# Reading a nanobody interface on a Streptomyces NIPSNAP protein

The target is a NIPSNAP domain-containing protein from an unclassified Streptomyces, and the sequence used here may be just one domain of it. The site is a helical surface, with one stretch running from S16 to R31 and another from A73 to L81.

Target sequence: MITCHLRYEIDPRQVSAFEEYVTGWIPIVNRLGGTHHGCFLPSEGANDIAYALFSFPSLAAYESYREAIRRDAEARGLWQLSEQTGCIRRFDRTFLRPVTGVTGARATA

The binder is a 121-residue nanobody that meets this surface with its three loops, CDR1, CDR2 and CDR3. Residues are numbered sequentially along each chain, without an antibody numbering scheme.

Starting nanobody: QVQLQESGGGLVQAGGSLRLSCTYSGQINRYSKMGWFRQAPGKERETVATIFSLARVTQYADAVKGRFTISRDNAKDTVYLEMNSLKPEDTAVYYCASLRLVDYYWSVYNWGQGTQVTVSS

Predicted complex (target, then binder):
Amino acid sequence: MITCHLRYEIDPRQVSAFEEYVTGWIPIVNRLGGTHHGCFLPSEGANDIAYALFSFPSLAAYESYREAIRRDAEARGLWQLSEQTGCIRRFDRTFLRPVTGVTGARATA
Amino acid sequence: QVQLQESGGGLVQAGGSLRLSCTYSGQINRYSKMGWFRQAPGKERETVATIFSLARVTQYADAVKGRFTISRDNAKDTVYLEMNSLKPEDTAVYYCASLRLVDYYWSVYNWGQGTQVTVSS
């Protein structure tokens, strides 16, 4: 299991376009073999930093996903949105080993 | 809340064309997805086409690809479905819907009332 952490520096005037961009990726990641853990937009503090997290079973699975999105019409449309609006100024992609098997017990009363 | 009103349905001959309109009111988050769905008698409601608010991303059911076009005019708060080369199997009640992401999947948040489309031979 490998987790991809994306840190975005965004244009704060283009948060709407960025939100559509990252929201649109959620089902794409999931149908192409990943598990999306969520997108996080600026709230309090910095107005131009956002995050996304998703996982794949392996780096090989991630590479297959990267090949698949090159041919994906939805991914292309989202890339075009980002280019046309300039909503993403830069991003950093980091691959991490998740801590797995941790589950919280639920209170029964 | 979002309110949706469809119009433009009717009777048309096979091979003909029809344009459906859906006006919406209330605060539709412009990050929402909108779509057209249809339900034929005795069948389950099915997705016809969807569109994002800002991106030029559209999705179509295989049965309508190349014949139907979904479009959106955010200035008029309206979503359109242009239906060309209509077939009798396109006969259904057509519903406009707003979608929200639930977990990993787009789910319908609100339905319109529906508009009848009948395609005769």

Every structure and binding outcome here comes from computation, and none has been measured. Each candidate is built from the best design so far and compared with it. All replacements are in the binder.

## CDR2 and CDR3 against the helices

The first candidate carries F52Y. In CDR2, F52 rests against the target's E20 and G24. Is binding to the target worse or better with F52Y?

Prediction: Better. Y52 keeps those contacts, reaches the target's E74 and L78, and forms a hydrogen bond with E74. The added hydroxyl probably lets the ring link the two helical stretches, giving a carboxylate a partner without sacrificing packing. F52Y is carried forward.

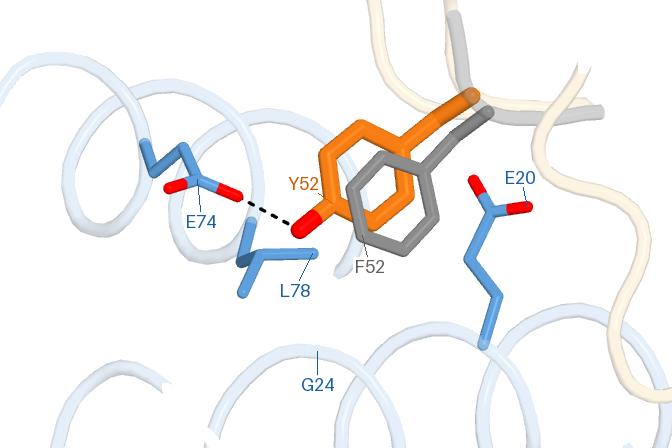
F52Y beside the target's E20, G24, E74 and L78, with the old side chain gray, the new one orange and target residues blue. In every panel, a dashed line is a polar contact in that particular model; the text follows the consensus of the predictions, so the two can differ.

The next candidate is L54V/Y104G/Y105D. L54 in CDR2 lies against the target's S16, A17, E20 and L81. In CDR3, Y104 contacts the target's I26, N30 and H36, hydrogen bonding to the H36 backbone, while Y105 has no stable partner. Predict the outcome for complex formation.

Prediction: Complex formation is disfavoured. V54 holds only the target's E20, G104 trades the ring's contacts for a backbone hydrogen bond to the target's N30, and D105 grazes the target's P27. The binder's V57 also loses the target's E74. Reduced packing may be the cost, but this candidate alone cannot say which replacement matters. It is set aside.

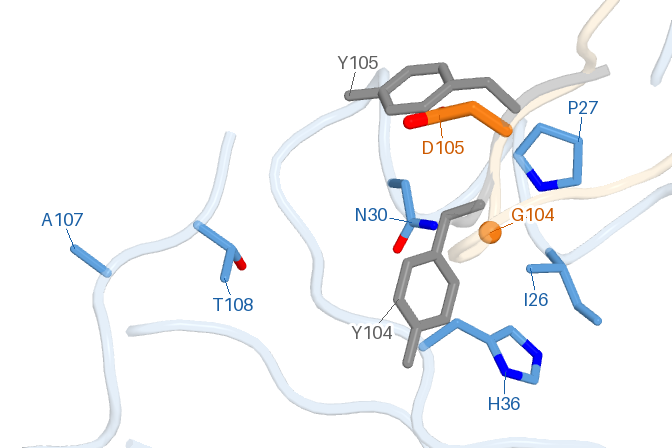
Y104G and Y105D near the target's I26, P27, N30 and H36.

Now consider R56Q/Q59R/Y104W. In CDR2, R56 only brushes the target's Q84, and Q59 sits against the target's E74. Y104 still lies along the target's I26, N30 and H36. What is the binding outcome?

Prediction: An improvement. R59 forms a salt bridge with the target's E74, although it also comes near the like charge of the target's R31. W104 covers the target's I26, H37, G38 and R106, and Q56 makes no lasting contact. Either the charge pair or the broader ring could help, and neither is isolated. All three replacements are kept.

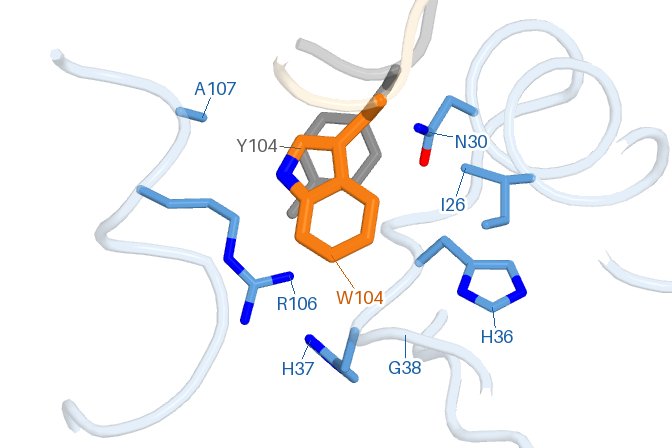
Y104W among the target's I26, N30, H36, H37, G38 and R106.

## The loops around the target's E20

In S32K/Y52N/A55V, the CDR1 residue being replaced, S32, makes only glancing contact with the target's E20. Y52 spans the target's E20, G24, E74 and L78. A55 gives E20 a backbone hydrogen bond and touches the target's L81. Does binding get worse or better?

Prediction: Much worse. The complex cannot be modelled reliably, so there are no new contacts to read. Asparagine may be too short to bridge the helices as tyrosine does, and the larger residues at 32 and 55 may crowd the interface. The causes cannot be separated, and the candidate is dropped.

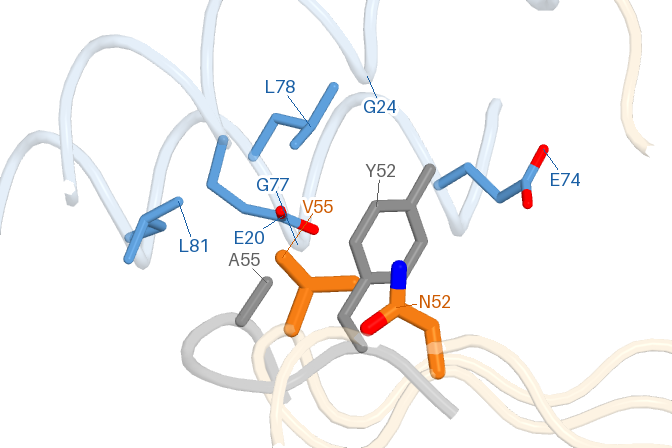
A55V and Y52N with the target's E20, G24, E74, G77, L78 and L81.

The binder's S53, in CDR2, hydrogen bonds to the target's E20 through its backbone. Predict the effect of S53H on complex formation.

Prediction: Complex formation is essentially unaffected. H53 makes the same bond, and elsewhere the binder's W104 picks up the target's H36. A bond made by the main chain can survive a change of side chain, which likely explains the tolerance. The best design so far keeps S53.

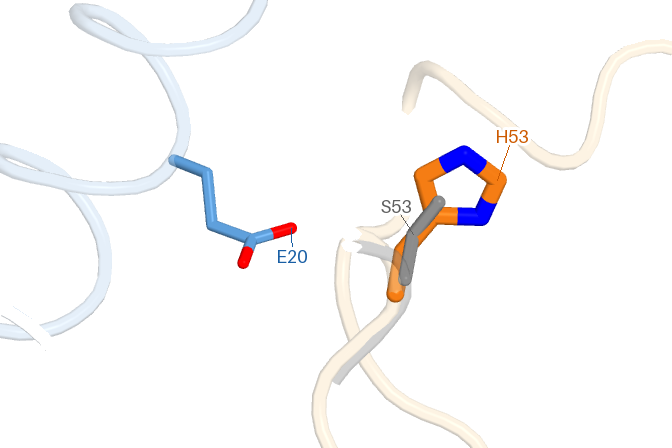
S53H next to the target's E20.

Next door, the binder's L54 nestles against the target's A17, E20 and L81, with its own backbone hydrogen bond to E20. What is the binding outcome of L54N?

Prediction: A large reduction, with no dependable arrangement of the complex. Asparagine is close to leucine in size but polar, so it plausibly suits the nonpolar surface of the target's A17 and L81 poorly. L54 stays.

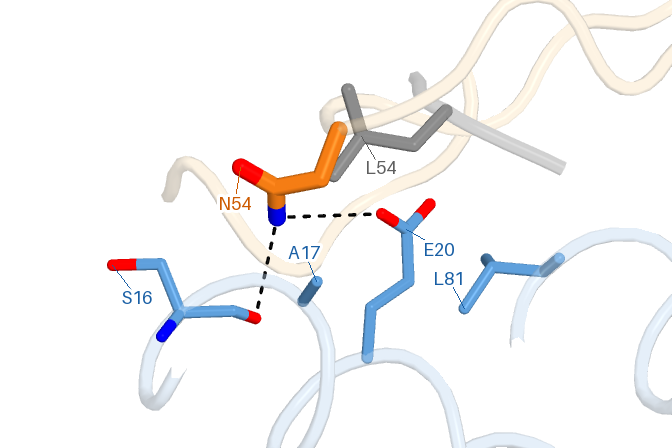
L54N at the target's S16, A17, E20 and L81.

## CDR3 along the target's I26 and P27

Take L101V/W104G/Y105D. L101 lies on the target's T23, I26 and P27, W104 covers the target's I26, H37, G38 and R106, and Y105 has no regular contact. Is binding worse or better with these replacements?

Prediction: Better. V101 touches the same residues as leucine did, G104 hydrogen bonds through its backbone to the target's N30, and D105 skims the target's P27. Glycine may let the loop settle into a more favourable shape, though the contacts do not really explain the gain and no single replacement can claim it. A large ring at 104 is evidently dispensable here, which casts suspicion on L54V in the earlier candidate that also had G104 and D105. All three replacements join the best design so far.

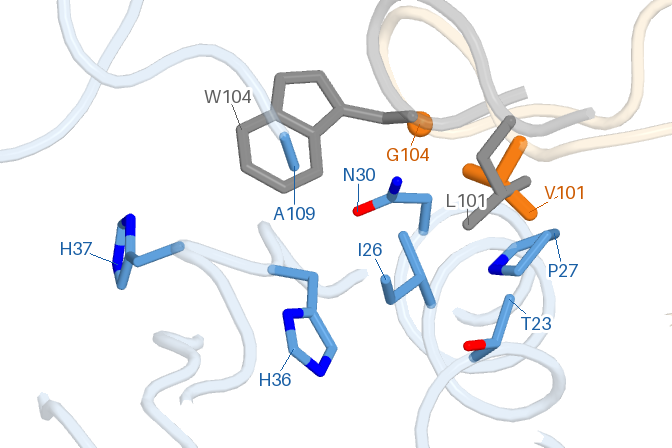
W104G and L101V by the target's T23, I26, P27, N30, H36 and H37.

## CDR1 and CDR2 near the target's S16 and A17

The following candidate is Y31F/L54V/R59Q. The binder's Y31, in CDR1, touched the target's S16 and E19 at the start but now has no persistent partner. L54 contacts the target's A17, E20 and L81, and R59 pairs with the target's E74. Predict how complex formation responds.

Prediction: Complex formation is disfavoured. F31 is likewise unengaged, and V54 keeps the target's E20 but loses A17 and L81. Q59 touches the target's E74 without a salt bridge. The lost packing and the lost charge pair could each contribute. None of these replacements is kept.

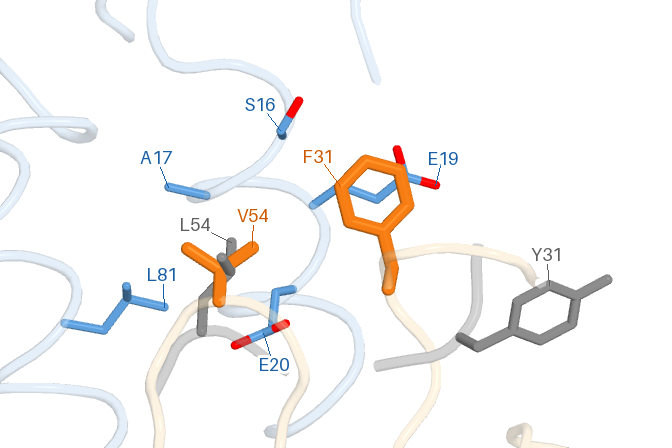
L54V and Y31F with the target's S16, A17, E19, E20 and L81.

In N29L/L54V/Q56G, the starting points are a hydrogen bond from N29 in CDR1 to the target's S16, the fit of L54 against the target's A17, E20 and L81, and a Q56 with no fixed contact. What happens to binding?

Prediction: A large reduction. L29 cannot make the side-chain hydrogen bond and finds no other partner, and G56 stays clear of the target. V54 retains the target's E20 and L81 but not A17. The binder's R59 gains some packing against the target's E74, apparently too little to offset the losses at 29 and 54. The best design so far stands.

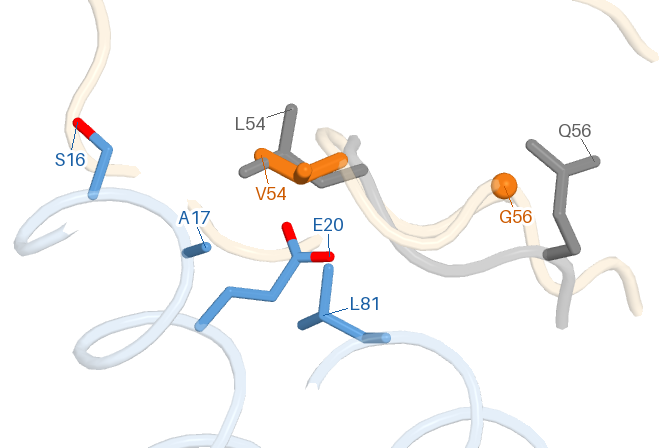
L54V and Q56G near the target's S16, A17, E20 and L81.

Now L54V comes alone, replacing the leucine that touches the target's A17, E20 and L81. Is binding worse or better?

Prediction: Much worse. V54 keeps the backbone bond to the target's E20 and still touches E20 and L81, but A17 is left uncovered. Valine is shorter and branches closer to the backbone, so it probably cannot fill the space as leucine does. Being hydrophobic is not enough, and this replacement by itself could account for the setbacks in the earlier candidates that carry it. L54 is retained.

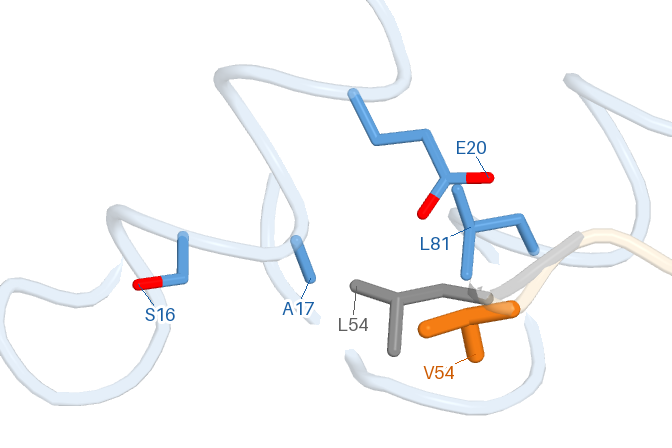
L54V facing the target's S16, A17, E20 and L81.

Consider N29S/L54V/D103G. N29 hydrogen bonds to the target's S16, L54 fits against the target's A17, E20 and L81, and D103 in CDR3 has no consistent contact. Predict the outcome for complex formation.

Prediction: Complex formation is strongly disfavoured. Neither S29 nor G103 engages the target, and V54 holds only the target's E20. The binder's Y31 picks up the target's S16, but Y52 loses its packing against the target's G24 and E74, suggesting a wider disturbance of CDR2. Since L54V alone is so costly, little can be concluded about the other two replacements. The candidate is discarded.

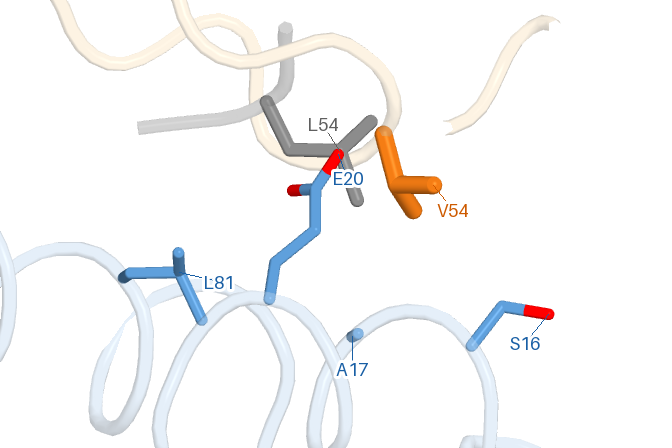
L54V with the target's S16, A17, E20 and L81 around it.

Y31F by itself removes the hydroxyl from a CDR1 tyrosine that has no steady hold on the target. What is the binding outcome?

Prediction: No meaningful shift. F31 also stays out of contact, so the hydroxyl seems to contribute little. This suggests that the decline with Y31F/L54V/R59Q comes from the other positions. Y31 remains in place.

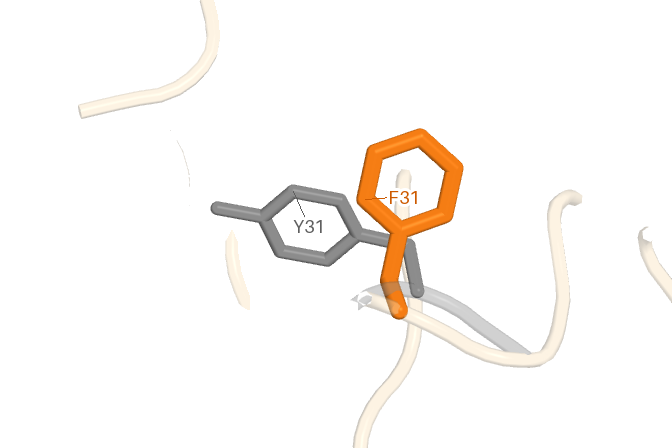
Y31F, with no target residue near enough to be drawn.

## CDR2 and CDR3 across the site

Y52F/V101L/G104Y restores three starting residues. Y52 bridges the target's E20, G24, E74 and L78 and hydrogen bonds to E74. V101 sits on the target's T23, I26 and P27, and the G104 backbone bonds to the target's N30. Is binding worse or better?

Prediction: Much worse, and no trustworthy model of the complex emerges. Losing the hydroxyl at 52 reverses an earlier gain, and the bulkier CDR3 residues may fit the altered loop badly. All three residues are accommodated in the starting design, however, so the size of the drop is not readily explained. The reversions are rejected.

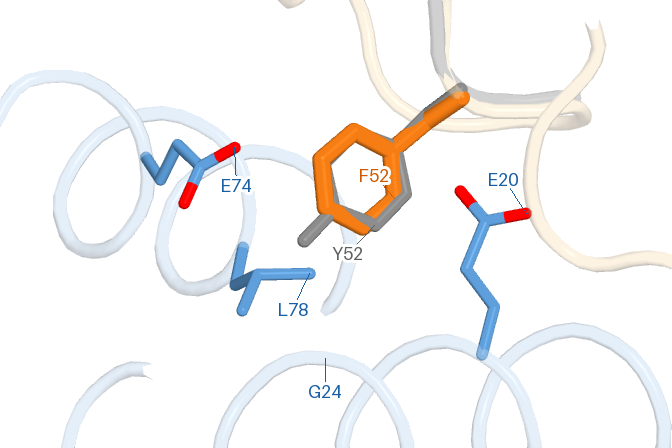
Y52F beside the target's E20, G24, E74 and L78.

In S53N/L54H/G104L, all three outgoing residues make backbone hydrogen bonds, S53 and L54 to the target's E20 and G104 to the target's N30. L54 also leans on the target's A17, E20 and L81. Predict the effect on complex formation.

Prediction: Complex formation is strongly disfavoured, with the nanobody's placement left uncertain. A polar ring at 54 is a likely culprit, given that position's sensitivity, although N53 and L104 may contribute. The best design so far is unchanged.

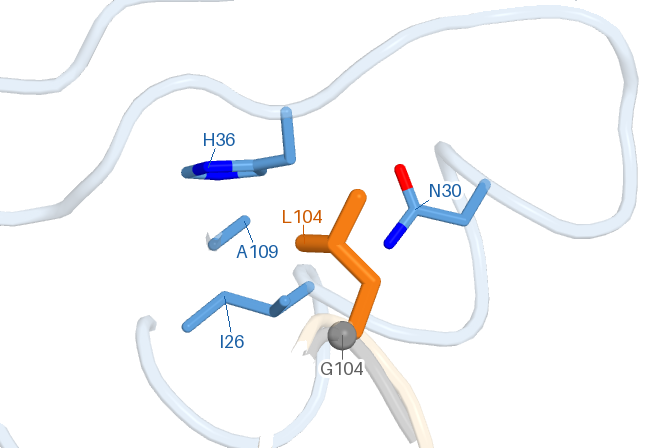
G104L, laid onto the earlier design's pose, near the target's I26, N30 and H36.

## The CDR2 tip between the target's A17 and L81

L54N is tried again, now with V101, G104 and D105 in CDR3. The leucine still contacts the target's A17, E20 and L81. What is the binding outcome in this setting?

Prediction: A large reduction. This time the contacts can be read. N54 hydrogen bonds to the target's S16, including its backbone, and to E20, while keeping its own backbone bond to E20. The nonpolar packing is gone, however. Polar groups give up bonds to water on entering an interface, so the new hydrogen bonds probably repay little of what is lost. Leucine stays.

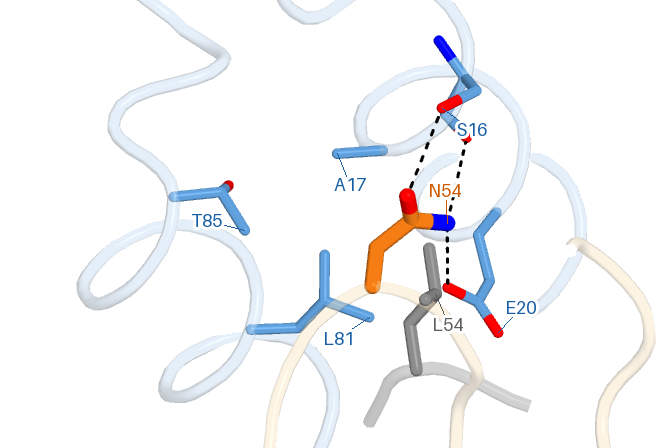
L54N among the target's S16, A17, E20, L81 and T85.

L54G removes the side chain that lies against the target's A17, E20 and L81 altogether. Is binding worse or better?

Prediction: Much worse. G54 preserves its backbone bond to the target's E20 but none of the packing, and the binder's S53 loses its own bond to E20. Leucine may therefore both fill the space and steady the loop for its neighbours. L54G is not adopted.

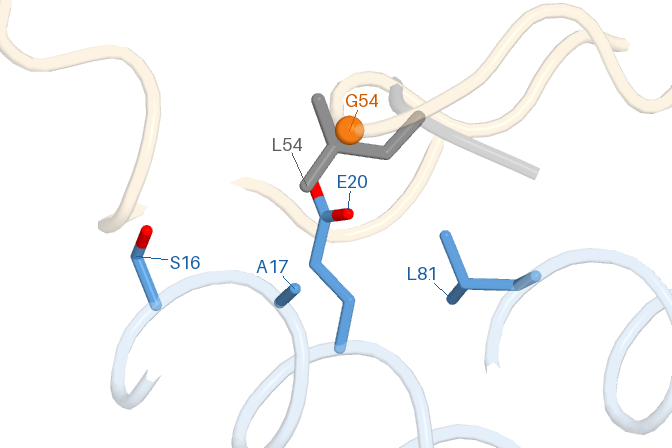
L54G opposite the target's S16, A17, E20 and L81.

## What the target wants from a binder

The best design overall carries F52Y/R56Q/Q59R/L101V/Y104G/Y105D. It is predicted to bind far better than the starting nanobody, and its interface is modelled with confidence.

Final nanobody: QVQLQESGGGLVQAGGSLRLSCTYSGQINRYSKMGWFRQAPGKERETVATIYSLAQVTRYADAVKGRFTISRDNAKDTVYLEMNSLKPEDTAVYYCASLRVVDGDWSVYNWGQGTQVTVSS

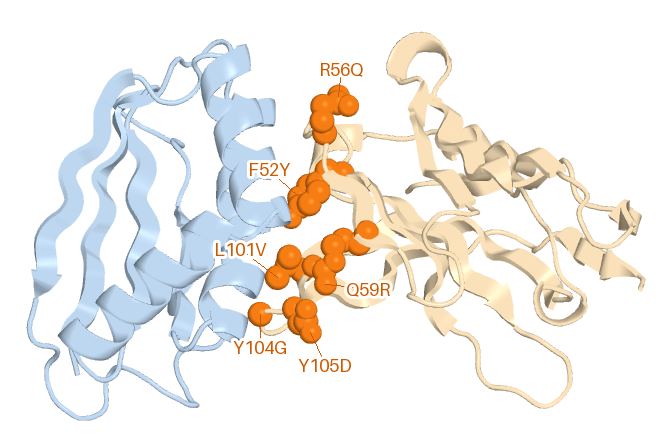
The whole final complex, with the target pale blue, the binder pale orange and the side chains that differ from the start as orange spheres.

The predictions favour a binder anchored by CDR2. Position 54 wants leucine against the target's A17, E20 and L81, and position 52 wants tyrosine, whose ring spans the helices and hydrogen bonds to the target's E74. The backbone of binder residues 53 to 55 grips the target's E20, with serine or histidine tolerated at 53. The binder's K33 and R59 form salt bridges with the target's E74, V57 rests on the target's E74 and G77, and N29 hydrogen bonds to the target's S16, although none of these is tested alone.

In CDR3, the favoured arrangement puts V101 and W106 on the surface around the target's T23 and P27, with the G104 backbone bonded to the target's N30. V101, G104 and D105 are supported as a set. Binder position 31 accepts either tyrosine or phenylalanine.

Above all, the predictions advise against a shorter or polar residue at binder position 54, even one that adds hydrogen bonds. They also discourage giving up the tyrosine at 52 or the specific fit of this CDR2 loop against the target's E20.